# A nanobody against an HTH arsR-type domain from Thermotogota

The target is an HTH arsR-type domain-containing protein from Thermotogota; residues in both chains are numbered sequentially.

Target sequence: MNNWLVDIFKALGCEWRIEILKTIAAGKANCLCQLEPLFPLDKTTLSRHIKALVRAGLLLQRKKGVLVELEISSPEVLELISLATKIAKKQKGL

Starting nanobody, the first baseline: QVQLAESGGGLVQAGGSLRLSCAASGRTTGFYISGWFRQAPGKERDFVAGIASGLDTTYYADSVKGRFTITRDNYKNTLYLQMDSLKPEDTAVYYCKGNQFYSGSPGTASVWGQGTLVTVSS

All structures and effects described here come from computed models and their interface scores; none has been measured in an experiment.

## CDR1 and CDR2 against the target's helices

The first variant carries a single mutation in CDR2, S53R, and is predicted to bind worse than the baseline, which stays in place. In the baseline, the binder's Ser53 makes only slight contact with the target's Leu78. The model settles on no reliable placement for the variant, so the arginine's own contacts are unknown. A long, charged side chain is probably a poor match for a small space beside a nonpolar leucine.

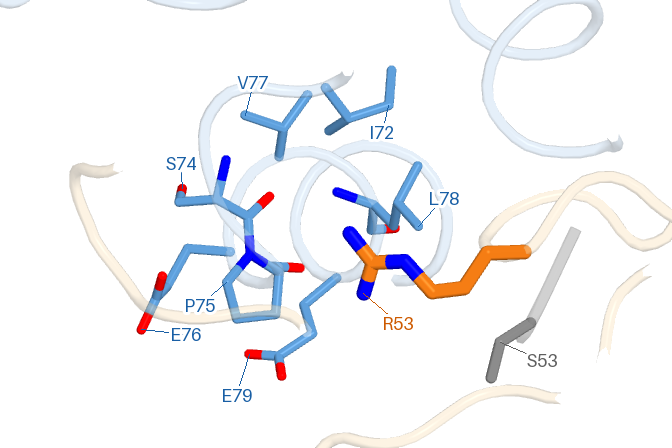
Close-up of S53R laid onto the baseline's pose, with the old side chain in gray, the new one in orange and the target's Ile72, Ser74, Pro75, Glu76, Val77, Leu78 and Glu79 in blue. Dashes in these pictures mark polar contacts in a single prediction; a bond that most other predictions lack is treated as absent in the text.

The next variant combines Y32L in CDR1 with G50V in CDR2. It is predicted to bind worse, and the baseline is unchanged. Tyr32 of the binder rests against the target's Leu78, while Gly50 lightly touches the target's Ala26. The variant's pose is too uncertain to show what replaces these contacts. Leucine stays nonpolar but gives up the aromatic ring, which may matter here; the two mutations cannot be judged separately.

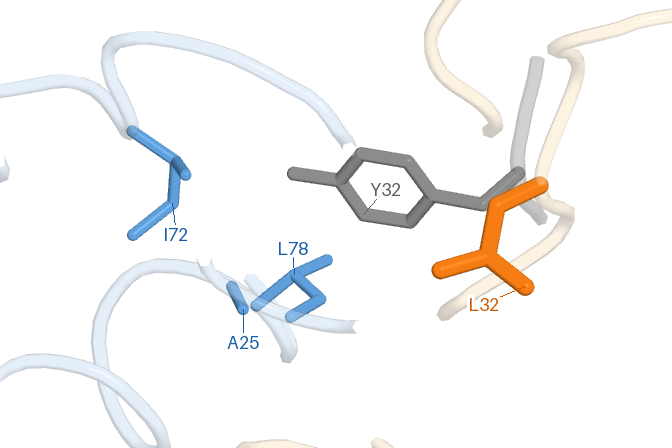
Close-up of Y32L laid onto the baseline's pose, with the target's Ala25, Ile72 and Leu78.

G50Y and S53L, both in CDR2, come together in the next variant, which is also predicted to bind worse than the baseline and is not kept. Gly50 and Ser53 are small residues with light contacts, to the target's Ala26 and Leu78 respectively. No dependable arrangement emerges for the variant. Added bulk at one or both positions is a likely problem, though the pair does not reveal which matters more.

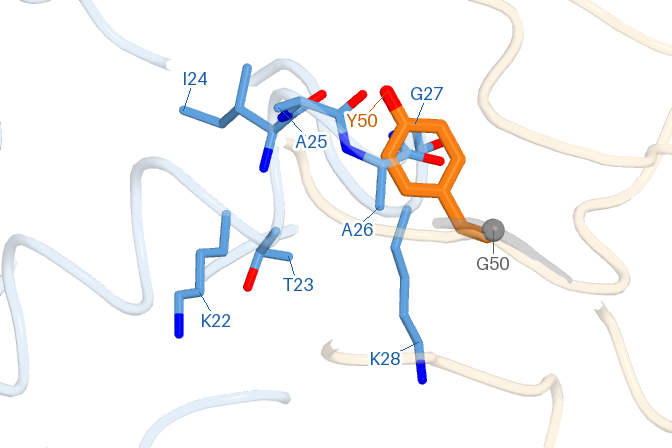
Close-up of G50Y laid onto the baseline's pose, with the target's Lys22, Thr23, Ile24, Ala25, Ala26, Gly27 and Lys28.

With G54I alone in CDR2, the variant is predicted to bind worse, so the baseline remains. Gly54 contributes a hydrogen bond from its backbone to the target's Ser82. A side-chain mutation need not remove such a bond, and the variant's pose is too unsure to tell whether it survives. The contacts therefore do not explain the result; perhaps the larger side chain does not fit this particular baseline.

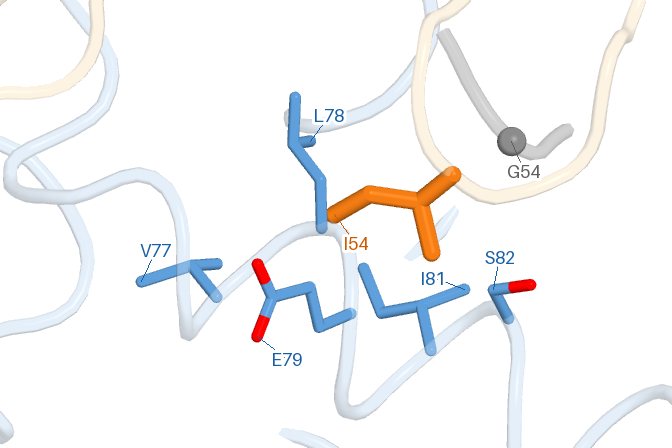
Close-up of G54I laid onto the baseline's pose, with the target's Val77, Leu78, Glu79, Ile81 and Ser82.

The variant that follows joins Y32F in CDR1, G50S in CDR2 and F101M in CDR3. It is predicted to bind worse than the baseline, which is retained. Tyr32 lies against the target's Leu78, Gly50 lightly meets Ala26, and Phe101 covers the target's Ile72, Ser74 and Pro75. The new contacts cannot be read with confidence. Y32F keeps the ring and loses only the hydroxyl, whereas F101M exchanges an aromatic ring for a flexible chain; that loss may contribute, but the three effects are not separated.

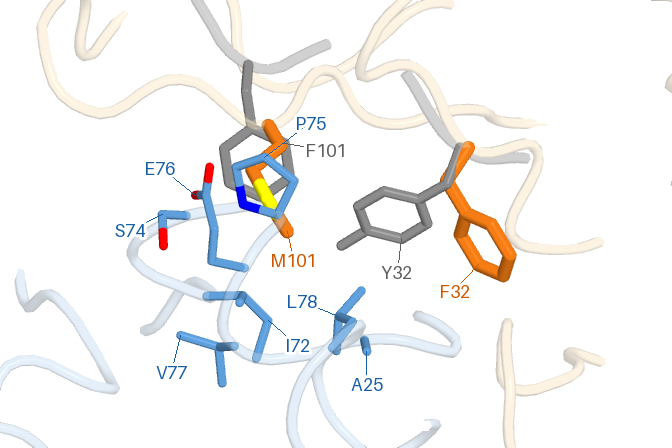
Close-up of F101M and Y32F laid onto the baseline's pose, with the target's Ala25, Ile72, Ser74, Pro75, Glu76, Val77 and Leu78.

## CDR3 beside the target's strands

T108S, a single mutation in CDR3, gives a variant that is predicted to bind better, and it becomes the baseline. Thr108 bonds to the target's Glu71 through both its backbone and its side chain. Ser108 keeps both links and adds a backbone hydrogen bond to the target's Arg62. Elsewhere, the binder's Phe37 now rests against the target's Gly27, and its Tyr59 against Glu19. Serine retains the hydroxyl while shedding a methyl group, which may let the loop sit more favorably.

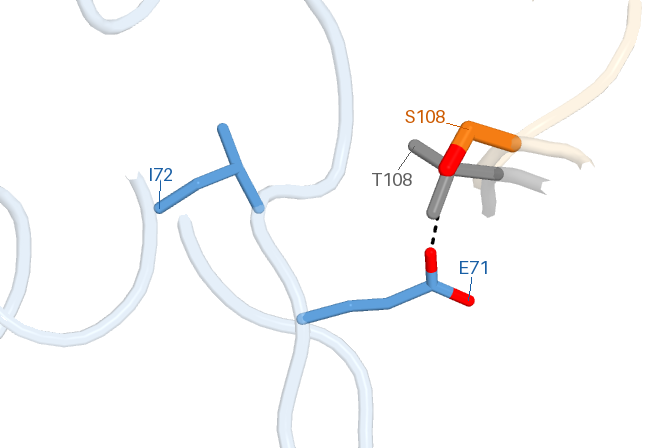
Close-up of T108S with the target's Glu71 and Ile72.

One position earlier, G107Y is predicted to bind far worse than this baseline and is dropped. Gly107 lies close to a whole group of target residues, lightly touching Leu60, Arg62, Glu71, Ile72 and Ser73. The variant has no trustworthy pose from which to read new contacts. The likeliest reason is size: a tyrosine needs room that this closely surrounded glycine does not appear to have.

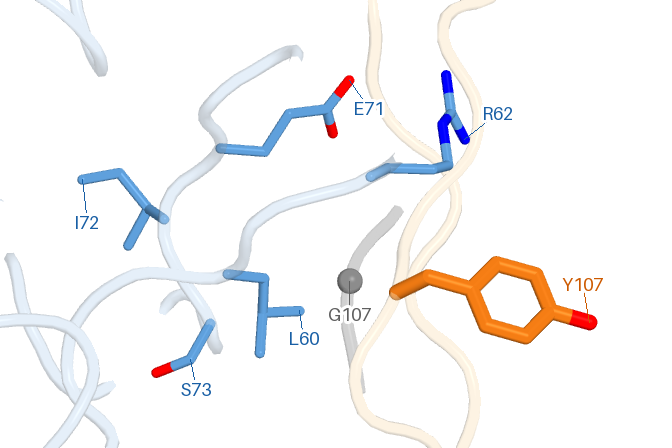
Close-up of G107Y with the target's Leu60, Arg62, Glu71, Ile72 and Ser73.

## CDR1 and the target's alanine patch

The mutation I33N in CDR1 yields a variant that is predicted to bind far worse, leaving the baseline as it was. Ile33 has no lasting contact with the target, so no lost contact accounts for the drop, and the variant's placement is unclear. The effect may be indirect: a polar asparagine could disturb a nonpolar setting within the nanobody itself.

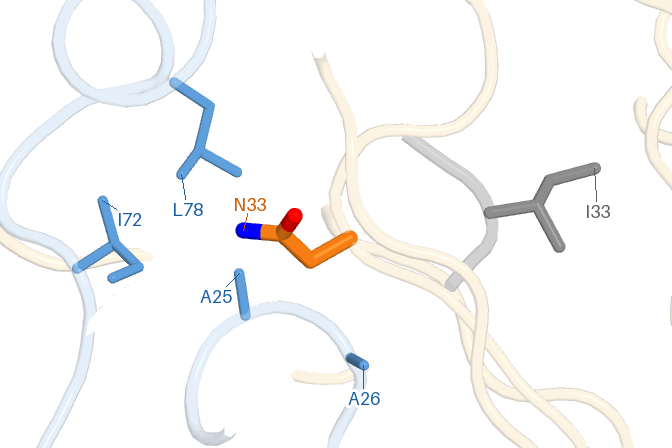
Close-up of I33N laid onto the baseline's pose, with the target's Ala25, Ala26, Ile72 and Leu78.

Y32A and S34M in CDR1 are then combined with S53R in CDR2. This variant is predicted to bind far worse, and the baseline stands. In this baseline Tyr32 has no persistent target contact, Ser34 lightly touches the target's Ala25 and Ala26, and Ser53 does the same with Leu78. The model offers no firm view of the replacements. S53R again places a charge near a nonpolar leucine, a plausible handicap, but the combination hides each mutation's share.

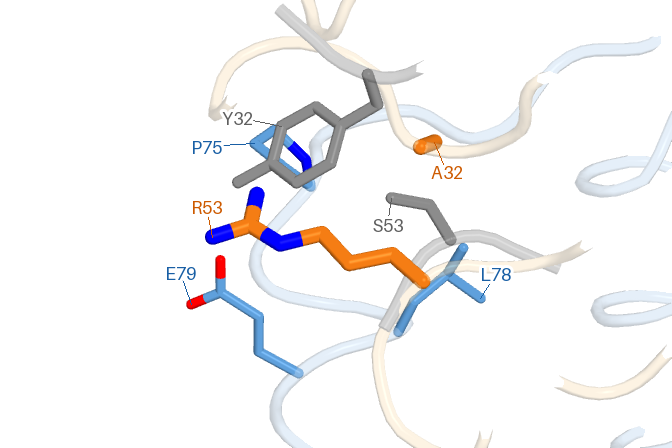
Close-up of Y32A and S53R laid onto the baseline's pose, with the target's Pro75, Leu78 and Glu79.

S34I is made on its own in CDR1, and the variant is predicted to bind far better; it is the new baseline. Where Ser34 only skims the target's Ala25 and Ala26, Ile34 rests firmly against Ala26. The model loses the salt bridge between the binder's Asp56 and the target's Lys89, yet the overall prediction still improves greatly. A nonpolar side chain plausibly suits this alanine surface better than a polar serine.

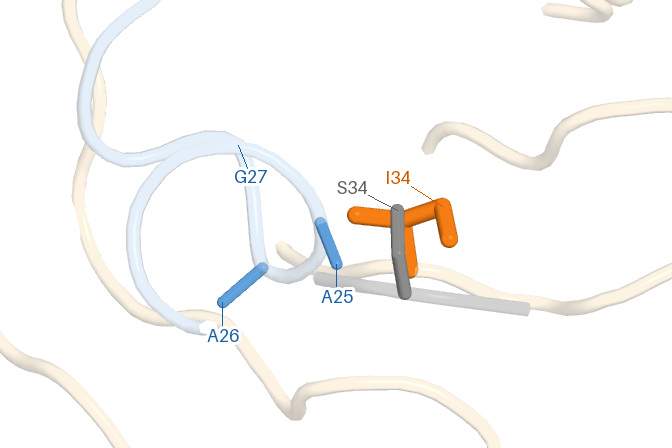
Close-up of S34I with the target's Ala25, Ala26 and Gly27.

## CDR2 and its neighboring loops

Two CDR2 mutations, L55Y and T57Y, make up the next variant. It is predicted to bind far worse than the baseline, which does not change. Leu55 lies against the target's Lys22, Ile81 and Ser82; Thr57 makes a slight contact with Lys22. What the tyrosines do is not resolved with confidence. Two bulky rings may overfill this part of the interface, but the variant does not show whether one alone would be tolerated.

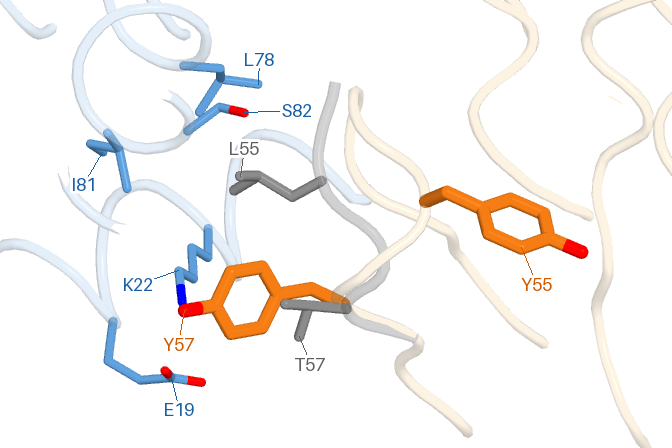
Close-up of L55Y and T57Y laid onto the baseline's pose, with the target's Glu19, Lys22, Leu78, Ile81 and Ser82.

Y32R in CDR1, I51V in CDR2 and P106E in CDR3 are introduced together, and the variant is predicted to bind far worse. The baseline is kept. Here Tyr32 sits against the target's Pro75, Ile51 lightly touches Ala25 and Ala26, and Pro106 rests on Leu60. The variant's own contacts remain uncertain. Charged side chains replace two residues that meet nonpolar target surface, a probable mismatch, though blame cannot be divided among the three mutations.

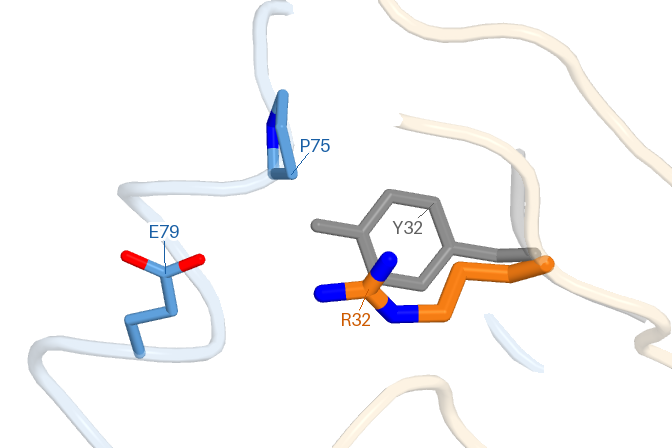
Close-up of Y32R laid onto the baseline's pose, with the target's Pro75 and Glu79.

I33N is tried again, now alongside Ile34. The variant is predicted to bind far worse than the present baseline, so it is set aside. Ile33 still has no stable contact with the target, and the mutated loop has no reliable pose. As before, an indirect effect of placing a polar side chain at this position is the most reasonable inference.

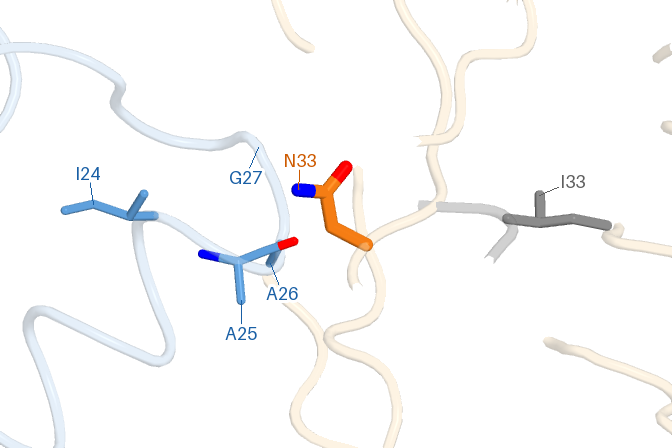
Close-up of I33N laid onto the baseline's pose, with the target's Ile24, Ala25, Ala26 and Gly27.

## CDR3 and CDR2 together

In CDR3, Q100R alone is predicted to bind far worse, and the baseline is unaltered. Gln100 has no lasting target contact, and the variant's pose is not dependable. The contacts leave this large effect unexplained.

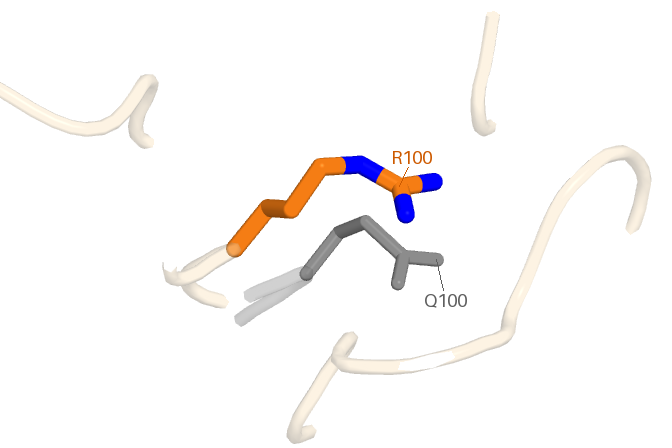
Close-up of Q100R, with no target residue near enough to be drawn.

Y59L in CDR2 is paired with N99R in CDR3. The variant is predicted to bind better and becomes the baseline. Tyr59 has a hydrogen bond to the target's Glu19 and lies against Glu19, Lys22, Thr23, Ala26 and Lys28; Leu59 keeps only the contacts with Thr23, Ala26 and Lys28. Asn99 has no stable contact, whereas the side chain of Arg99 hydrogen-bonds to the backbone of the target's Ile24 and Ala25 and also rests against Ala25. Asp56 regains its salt bridge with Lys89, Phe101 regains contact with Ile72, and Ala52 loses contact with Lys22. Arginine's long, polar reach may compensate for what Leu59 gives up, but the pair is not tested apart.

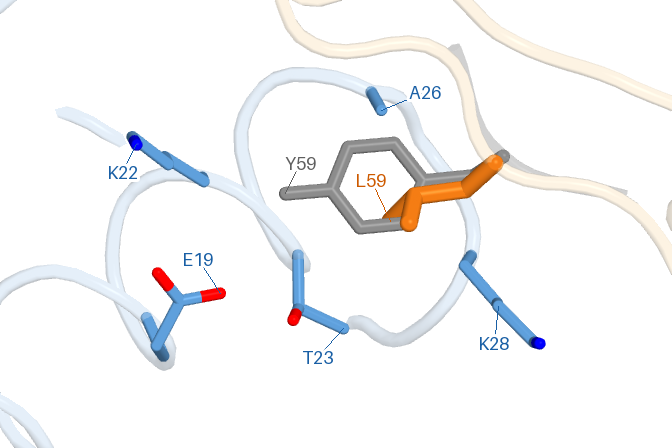
Close-up of Y59L with the target's Glu19, Lys22, Thr23, Ala26 and Lys28.

A further variant unites G54I and T57L in CDR2 with A109Y in CDR3. It is predicted to bind better than the baseline and replaces it. Ile54 keeps the backbone hydrogen bond to the target's Ser82 and adds contacts with Pro75, Leu78 and Glu79. Leu57 stays against Lys22, as Thr57 did, and neither Ala109 nor Tyr109 has a lasting target contact. Leu55 moves from Lys22 to Leu78, and Arg99 gains a salt bridge with Glu71; the contact of Ile34 with Ala26 and the Asp56–Lys89 salt bridge are lost. Extra nonpolar surface at Ile54 is a plausible benefit, yet G54I alone is unfavorable in the starting design, so its value may depend on its surroundings.

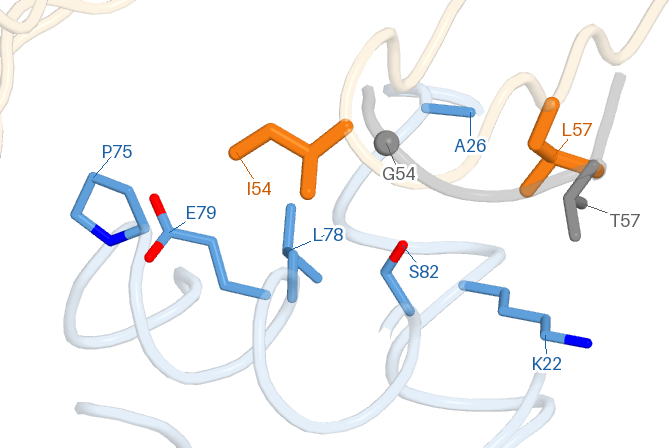
Close-up of G54I and T57L with the target's Lys22, Ala26, Pro75, Leu78, Glu79 and Ser82.

## The assembled interface

This variant is the best design overall, carrying S34I, G54I, T57L, Y59L, N99R, T108S and A109Y. It is predicted to bind far better than the starting nanobody, in a confidently modelled pose.

Final nanobody: QVQLAESGGGLVQAGGSLRLSCAASGRTTGFYIIGWFRQAPGKERDFVAGIASILDLTLYADSVKGRFTITRDNYKNTLYLQMDSLKPEDTAVYYCKGRQFYSGSPGSYSVWGQGTLVTVSS

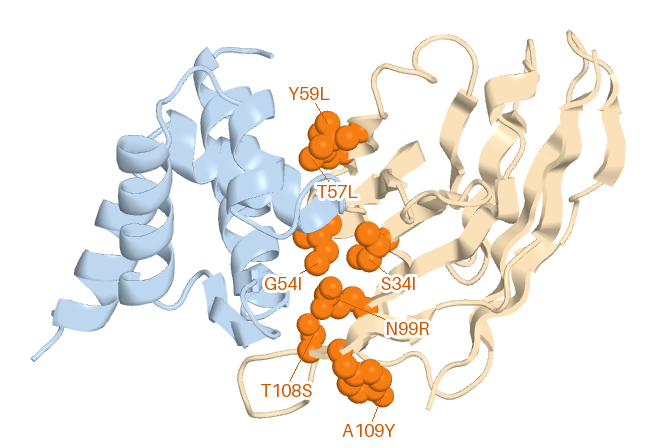
The whole final complex, with the target in pale blue, the binder in pale orange and the side chains that differ from the start shown as orange spheres.

## What this target wants from a binder

The predictions favor a nonpolar CDR2 surface against the target's helices: Ile54 and Leu55 around Pro75, Leu78 and Ile81, with Leu57 beside Lys22 and Leu59 beside Ala26 and Lys28. The support for Ile54, Leu57 and Leu59 comes from combined mutations. Isoleucine at position 34 has the clearest case, since it is tested alone, although its direct contact with Ala26 is absent from the final model.

In CDR3, the predictions favor a small, hydroxyl-bearing Ser108 that bonds to Glu71, and they suggest a positive Arg99 near the same acidic residue. Phe101 supplies an aromatic face to Ser74 and Pro75; its one replacement, methionine, fares worse only in company with other mutations.

Gly107 is best left small, Ile33 nonpolar, and Gln100 free of the arginine swap, even though the last effect has no clear explanation. Arginine at position 53 is also best avoided. Keeping Tyr32 and Gly50 is the cautious choice, because every variant that changes either is predicted to bind worse, but each also carries other mutations.